A phenylalanine offers its ring in the middle of the binding site on this target, an outer membrane lipoprotein BamD-like domain-containing protein from Ignavibacteriota. The binder is an 83-residue minibinder that lays its long second helix across the site, while its first helix touches one end.

Target sequence: MRIKKIFLLLSLSVLFTFCGEKNDKEIFEEGNRLLAEEKYEEAVIKFGKLASKFKNSNLAPKALFETAKVYQGKVIKDMHVKESLLKSVKVYQQIFNEYPKSKEAENSLFMSGFILANELKDFDKAKKTYEKYLKIFPNGKLVNDAKIELANLGKTPEEILNEKMK

Starting binder: SAKEILRILKGIIDSLIEIVDNADAIIKYLKREGLTPESEAIIEDLKRIMVGALALIKAFRKEYFVVKVWDDHEQGKKEDLEQ

Predicted structure:
């Protein structure tokens, strides 16, 4: 009787431990709750854990997209603006590189070029990124926008006007 | 809502494009009529208006694309969590 009671308690403890493990959906919902509470750094950690632990989940590229949005929004306390924007670009590029068939891939590639051009003023990298977008997504939702961005890349409004008037 | 914001931003952008195109048409007309000191002054004023409008178009396009892309992500996120 004493040995059977010890086995039952050990089995219950092991079962309780397995019932405490979180799946990808639960981790994603926790990340979203942290975002809603404006706990941005904690949300990034949670989404990063999801993406590393559940690499084949369709939630992995979505968690990375939330991470890129947080960095793009420049909302992490004590993080320099340029550092935040570079991290955003890096995460958007990670989504495209690691999840090229995901729903997020097209938007991630475009947004990385957009940040490079309009926030970081890295026109060489932005040009390459927009050209890559047009090559890979020739019928994409943002094709016309990528063409406009390329045509005006690094130009002032005065330069755009002078070219229009030629 | 995101859809209403996008509609308003697109409307603003389209109106600014129309201002640029109309100013350009007036400049072309004045050049065909023969330039005078008075018409040259009007052309320079129209160019300043066009520069301002082009700057605003760029700024409103930036906001439009961020809202559009983030809203598209938000809708796809809801769909996948409901499965």
């Amino acid at each position: 009787m004493r040995i059977k009671k010890i086995f039952l308690l050990l089995s219950l403890s092991v079962l309780f431990t397995f019932c405490g493990e979180k799946n990808d959906k639960e981790i994603f919902e926790e990340g979203n709750r942290l975002l809603a509470e404006e706990k941005y750094e904690e949300a990034v950690i949670k989404f990063g854990k999801l993406a590393s632990k559940f690499k084949n989940s369709n939630l992995a590229p979505k968690a990375l997209f939330e991470t890129a949005k947080v960095y793009q929004g420049k909302v992490i306390k004590d993080m320099h603006v340029k550092e935040s924007l570079l991290k955003s670009v890096k995460v958007y590029q990670q989504i495209f590189n690691e999840y090229p068939k995901s729903k997020e891939a097209e938007n991630s590639l475009f947004m990385s070029g957009f940040i490079l051009a309009n926030e970081l003023k890295d026109f060489d990298k932005a040009k390459k990124t927009y050209e890559k977008y047009l090559k890979i997504f020739p019928n994409g939702k943002l094709v016309n926008d990528a063409k406009i961005e390329l045509a005006n890349l690094g130009k002032t409004p005065e330069e755009i006007l002078n070219e229009k008037m030629k | 809502s995101a859809k209403e914001i996008l509609r308003i931003l697109k409307g603003i952008i389209d109106s600014l494009i129309e201002i640029v195109d109309n100013a350009d048409a007036i400049i072309k007309y004045l050049k065909r009529e023969g330039l005078t000191p008075e018409s040259e002054a009007i052309i320079e004023d129209l160019k300043r208006i066009m520069v301002g409008a082009l700057a605003l178009i760029k700024a409103f396009r930036k906001e439009y694309f961020v809202v559009k892309v983030w809203d598209d992500h938000e809708q796809g996120k809801k769909e996948d969590l409901e499965q």

That phenylalanine is target F114. To one side lies a largely nonpolar patch around target P157, I160, L161 and M165, and to the other a more charged stretch around target K62, E66 and K69. All structures here are computed, and each outcome is a prediction of how binding changes, with no measurement behind it. Mutations are always in the binder, and each design is built on and compared with the current lead, initially the starting binder.

## Design 1: M50Q and V51A

With M50Q and V51A, the design ranks lower, and neither mutation is kept. Both original residues lie against target L161. Glutamine keeps that contact but loses target K164, while alanine reaches only target E158. Binder V20 and D24 also leave target K164, and binder K47 leaves target L161. Thinner nonpolar cover over this patch is a plausible cause, though the two mutations cannot be separated.

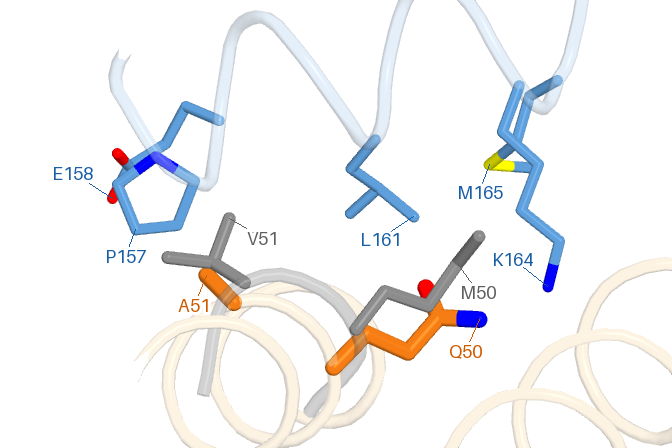
V51A and M50Q near target P157, E158, L161, K164 and M165, with old side chains in gray, new ones in orange and target residues in blue. In every panel, a dashed line is a polar contact in that particular model; the text counts only contacts that most of the models share.

## Design 2: V51I and V66I

V51I and V66I leave the ranking about the same, so the current lead stands. Each adds one carbon to a branched side chain. Position 51 still meets target E158 and L161, and position 66 still rests on target F114. Both sites seem to have room for isoleucine without offering it a new partner.

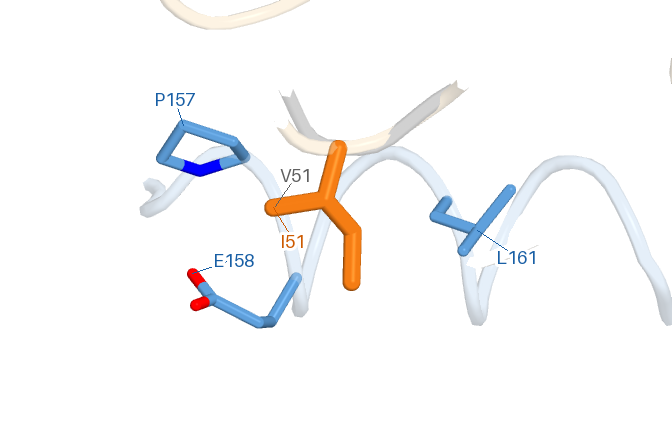
V51I with target P157, E158 and L161.

## Design 3: I27L and V69K

Combining I27L with V69K brings a large predicted loss, and both are dropped. Leucine at 27 touches target M165 as isoleucine does. Binder V69 sits against target N107 and M111, whereas lysine trades N107 for target L142. Placing a charge between methionine and leucine is probably costly, because it must shed water with no salt bridge in return. The other end changes too, however, with binder V20 and M50 losing target K164.

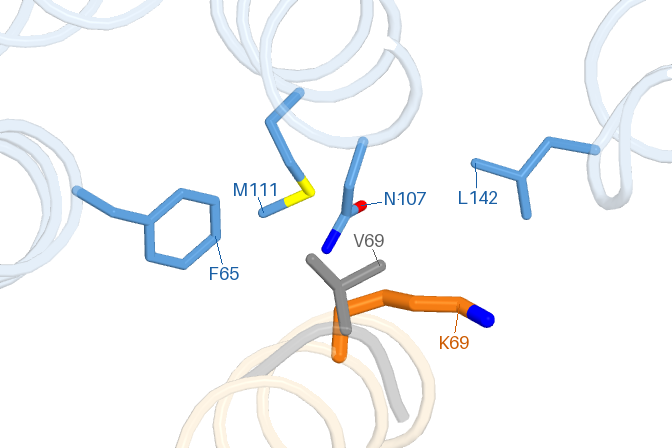
V69K among target F65, N107, M111 and L142.

## Design 4: K47R and A55F

The design carrying K47R and A55F ranks level with the current lead and is set aside. Binder K47 lies along target L161 and M165, while arginine instead hydrogen-bonds to target N162, perhaps an even trade. Phenylalanine at 55 touches only target P157, as alanine does, so its ring finds nothing more to cover.

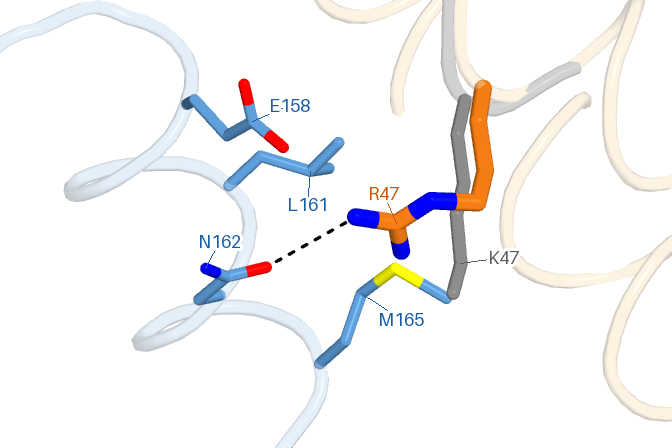
K47R beside target E158, L161, N162 and M165.

## Design 5: D24N and A55T

No clear predicted change follows from D24N and A55T, and neither is carried forward. Position 24 goes from resting on target K164 to grazing it and target M165, and position 55 now only brushes target P157. These small polar replacements appear tolerated despite their lighter contact.

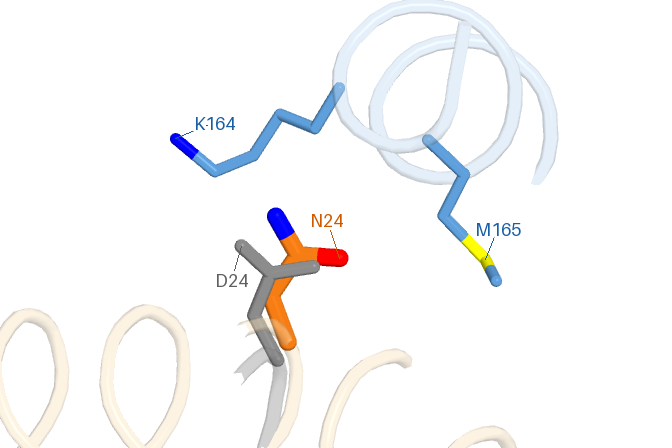
D24N next to target K164 and M165.

## Design 6: L54H and L81T

L54H with L81T ranks far lower, leaving the current lead in place. Binder L54 nestles against target I160 and L161, and histidine retains only L161. At the opposite end, binder L81 touches target K25, F28 and L59 and makes a backbone hydrogen bond to K25; threonine keeps only F28. The first helix also loses its hold on target K164.

New hydrogen bonds, from binder K62 to target N118 and binder K77 to target N32, do not compensate. Both mutations put a more polar residue where leucine covers nonpolar surface, so either could be responsible.

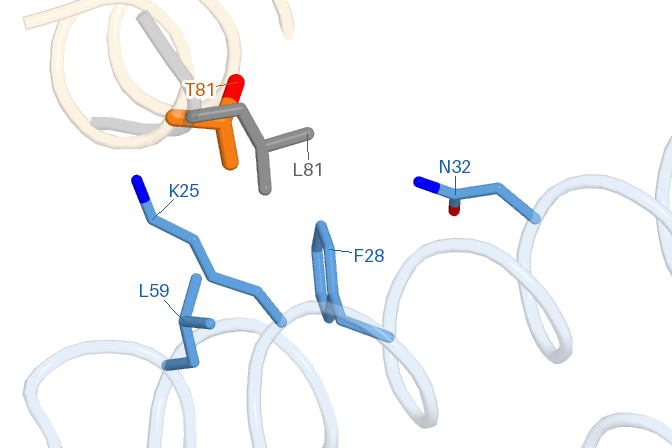
L81T with target K25, F28, N32 and L59.

## Design 7: M50K and D72E

M50K and D72E produce a large predicted loss and are discarded. Glutamate at 72 preserves the aspartate's hydrogen bond to target N107 and salt bridge with target K141. Position 50 changes more: methionine lies against target L161 and K164, but lysine only skims target L161 and M165. Binder V20, D21 and D24 all lose target K164 as well. This points toward the new positive charge, near a target lysine and a nonpolar patch, although M50K is not tested alone.

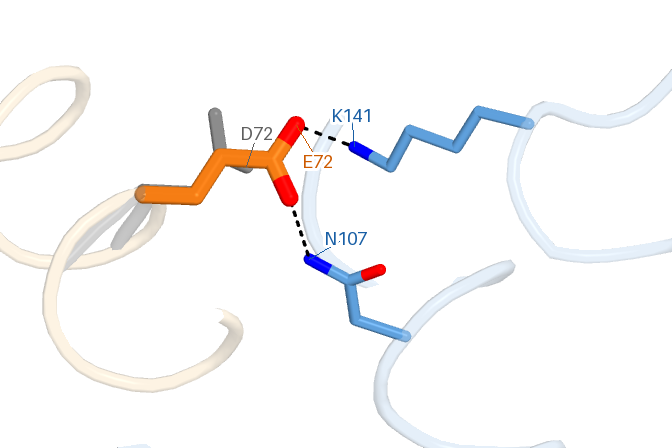
D72E facing target N107 and K141.

## Design 8: K58Q and D80E

With K58Q and D80E, the design ranks higher and becomes the current lead. Binder K58 sits close to the like charge of target K121. Glutamine removes that pairing, hydrogen-bonds to the backbone of target K155 and leans on target P157. At 80, aspartate's salt bridges with target K62 and K103 give way to a longer side chain lying along target N58, L59 and K62. Relief of repulsion and a broader fit may both contribute.

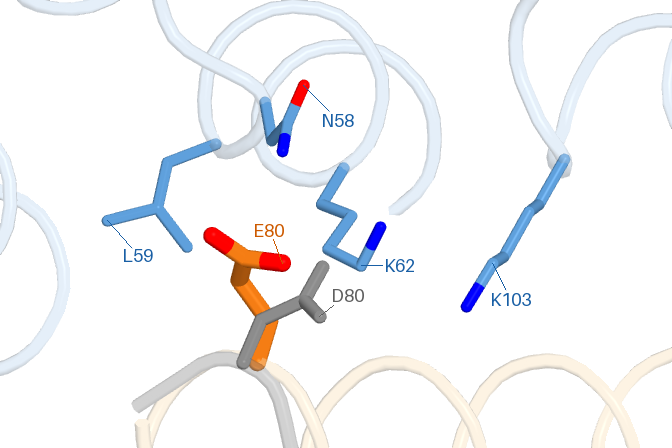
D80E near target N58, L59, K62 and K103.

## Design 9: L54I and H73F

L54I and H73F give a predicted gain, and both join the current lead. Isoleucine at 54 meets target P157, I160 and L161, as leucine does in the preceding lead. Binder H73 touches target K62 and F65 and hydrogen-bonds to target E66. Phenylalanine gives up that bond but fits against all of those residues, plus target K69 and E104.

Lysine and glutamate have nonpolar stems beneath their charged tips, so even a charged region can cradle an aromatic ring. That is a likely explanation, though a contribution from L54I remains possible.

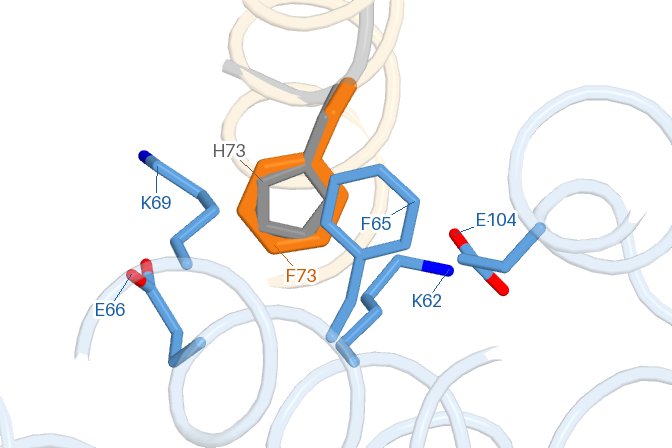
H73F amid target K62, F65, E66, K69 and E104.

## Design 10: D72Y and E79Y

The ranking holds steady with D72Y and E79Y, so neither is adopted. Tyrosine at 72 exchanges the hydrogen bond to target N107 and the salt bridge with target K141 for contact along K141 and target L142. Tyrosine at 79 loses a salt bridge with target K103 and hardly reaches that residue. Added surface contact, and a new salt bridge from binder E80 to target K62, may offset the lost bonds.

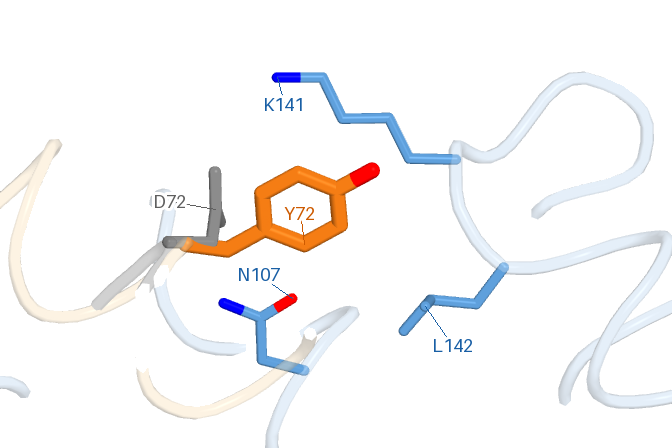
D72Y with target N107, K141 and L142.

## Design 11: I27V and E80D

I27V and the reversion E80D rank about even with the current lead, which keeps I27 and E80. Valine still reaches target M165. Aspartate leaves target N58 and L59 but recovers its salt bridges with target K62 and K103.

Since either acid seems to serve at 80, K58Q may have mattered more in design 8. Yet the hydrogen bond from binder Q58 to target K155 disappears here at no evident cost, so that bond alone is an unlikely explanation.

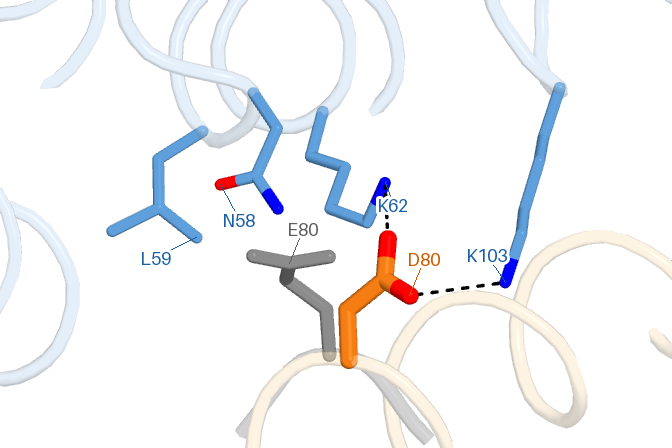
E80D beside target N58, L59, K62 and K103.

## Design 12: D24L and F65L

The pairing of D24L and F65L ranks higher and takes over as the current lead. Aspartate at 24 touches target K164, and leucine extends that contact to target M165, although binder D21 loses its salt bridge with K164. Leucine at 65 keeps the ring's partners, target F110, F114, D145 and E149.

Asparagine at 24 brought no predicted gain in design 5, which suggests that any benefit there comes from nonpolar bulk more than from removing the charge. Leucine might also fit better at 65, but the contacts do not show it.

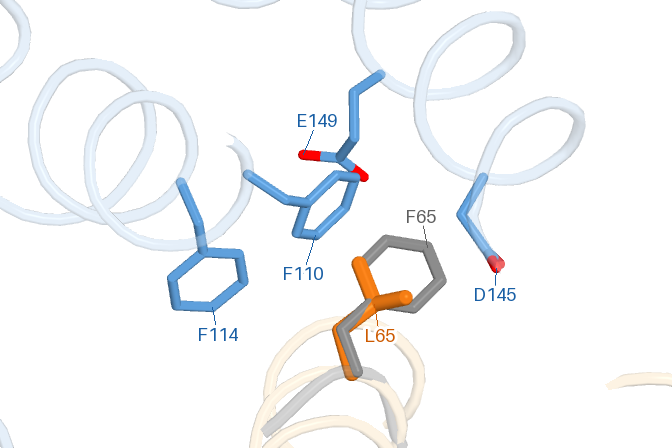
F65L against target F110, F114, D145 and E149.

## Design 13: G11A and I19Q

G11A and I19Q make no appreciable difference to the ranking and are left out. Neither first-helix position has a lasting contact with the target, before or after. Alanine generally favors a helix more than glycine does, but no such benefit shows in this pair.

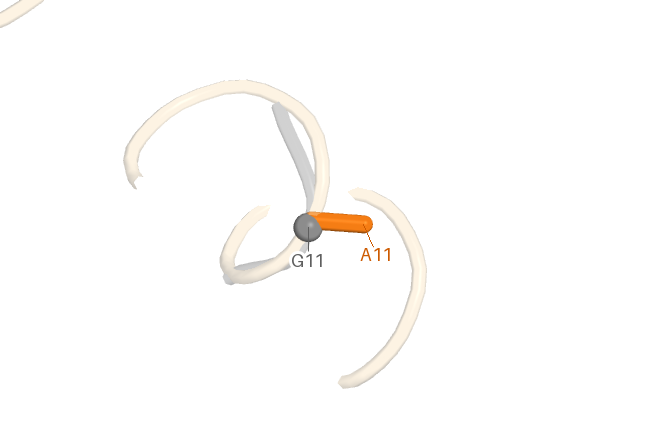
G11A, with no target residue near enough to be drawn.

## Design 14: E82L and Q83N

With E82L and Q83N, there is neither a predicted gain nor a loss, and the current lead is unchanged. Position 82 makes no stable contact as either residue. The terminal Q83 of the binder only grazes target K25, and asparagine loses even that, so little seems to be at stake at this tip.

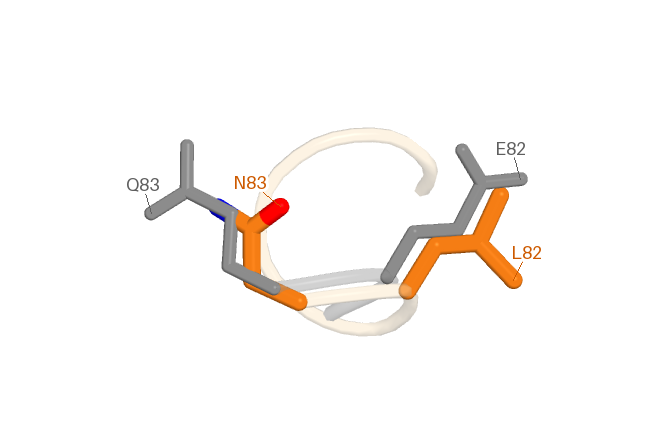
Q83N and E82L, with no target residue within drawing range.

## Design 15: K28R and E63P

K28R together with E63P ranks about the same and is not retained. Lysine at 28 has no regular partner on the target, while arginine hydrogen-bonds to the backbone of target K164. Meanwhile binder L24 slips off target M165. Position 63 stays out of the interface. Proline usually disrupts a helix, and the contacts do not explain why it is tolerated here.

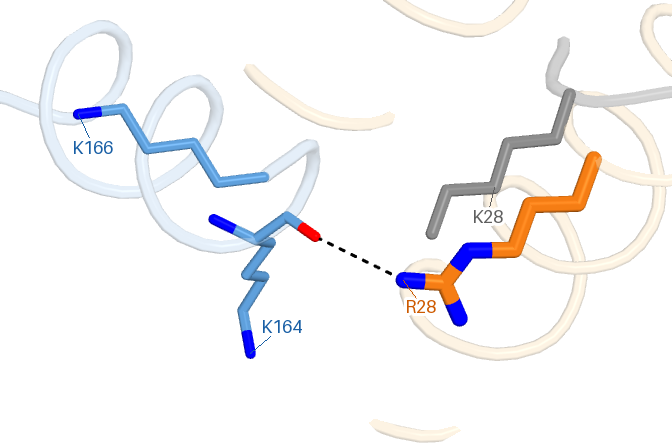
K28R near target K164 and K166.

## Design 16: E74D and Q83N

E74D and Q83N come out level with the current lead, which stays. Either acid at 74 forms a salt bridge with target K69 while sitting near the like charge of target E66, so shortening it appears to leave the balance intact. Asparagine at 83 again loses the faint touch on target K25, and binder L81 gains a backbone hydrogen bond to that lysine.

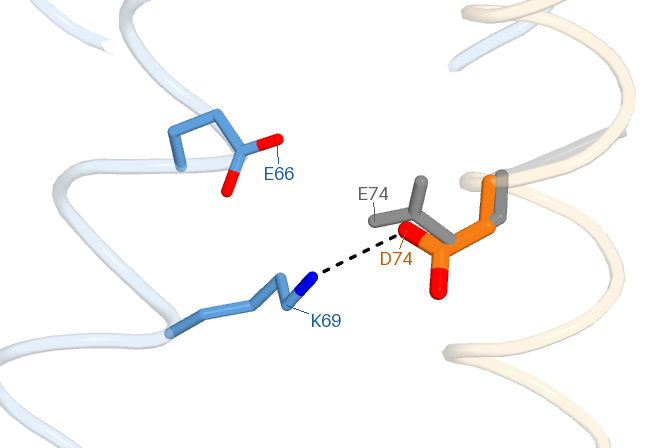
E74D with target E66 and K69.

## What the target asks of a binder

The best design overall is design 12, which carries D24L, L54I, K58Q, F65L, H73F and D80E. It ranks far higher than the starting binder, and its interface is predicted with confidence.

Final binder: SAKEILRILKGIIDSLIEIVDNALAIIKYLKREGLTPESEAIIEDLKRIMVGAIALIQAFRKEYLVVKVWDDFEQGKKEELEQ

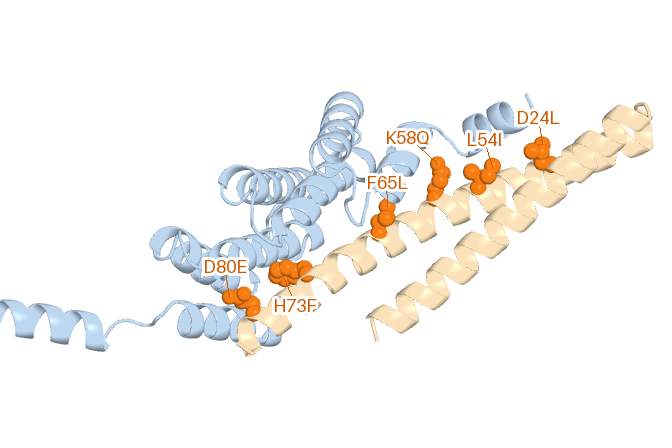
The whole final complex, with the target in pale blue, the binder in pale orange and side chains that differ from the start as orange spheres.

Because mutations come in pairs, preferences at single positions are inferences. The predictions favor nonpolar side chains at binder 20, 24, 27, 50, 51 and 54, covering the target helix from P157 to M165, with neutral glutamine nearby at 58. Every lower-ranking design loses the contact between binder V20 and target K164, so the seating of the first helix looks worth protecting.

In the middle, the predictions favor aliphatic residues at binder 65, 66 and 69 over target F110, M111 and F114. Further along, binder W70, never varied, hydrogen-bonds to target Q72 and Y92. Phenylalanine suits binder 73 beside target F65, and leucine at 81 covers target F28. Either acid appears acceptable at binder 74 and 80, facing target lysines.

The mutations to avoid are those that put charged or polar residues at binder 50, 54, 69 or 81, since each predicted loss includes at least one. Extra bulk that finds no new partner, and changes away from the interface, bring no predicted gain.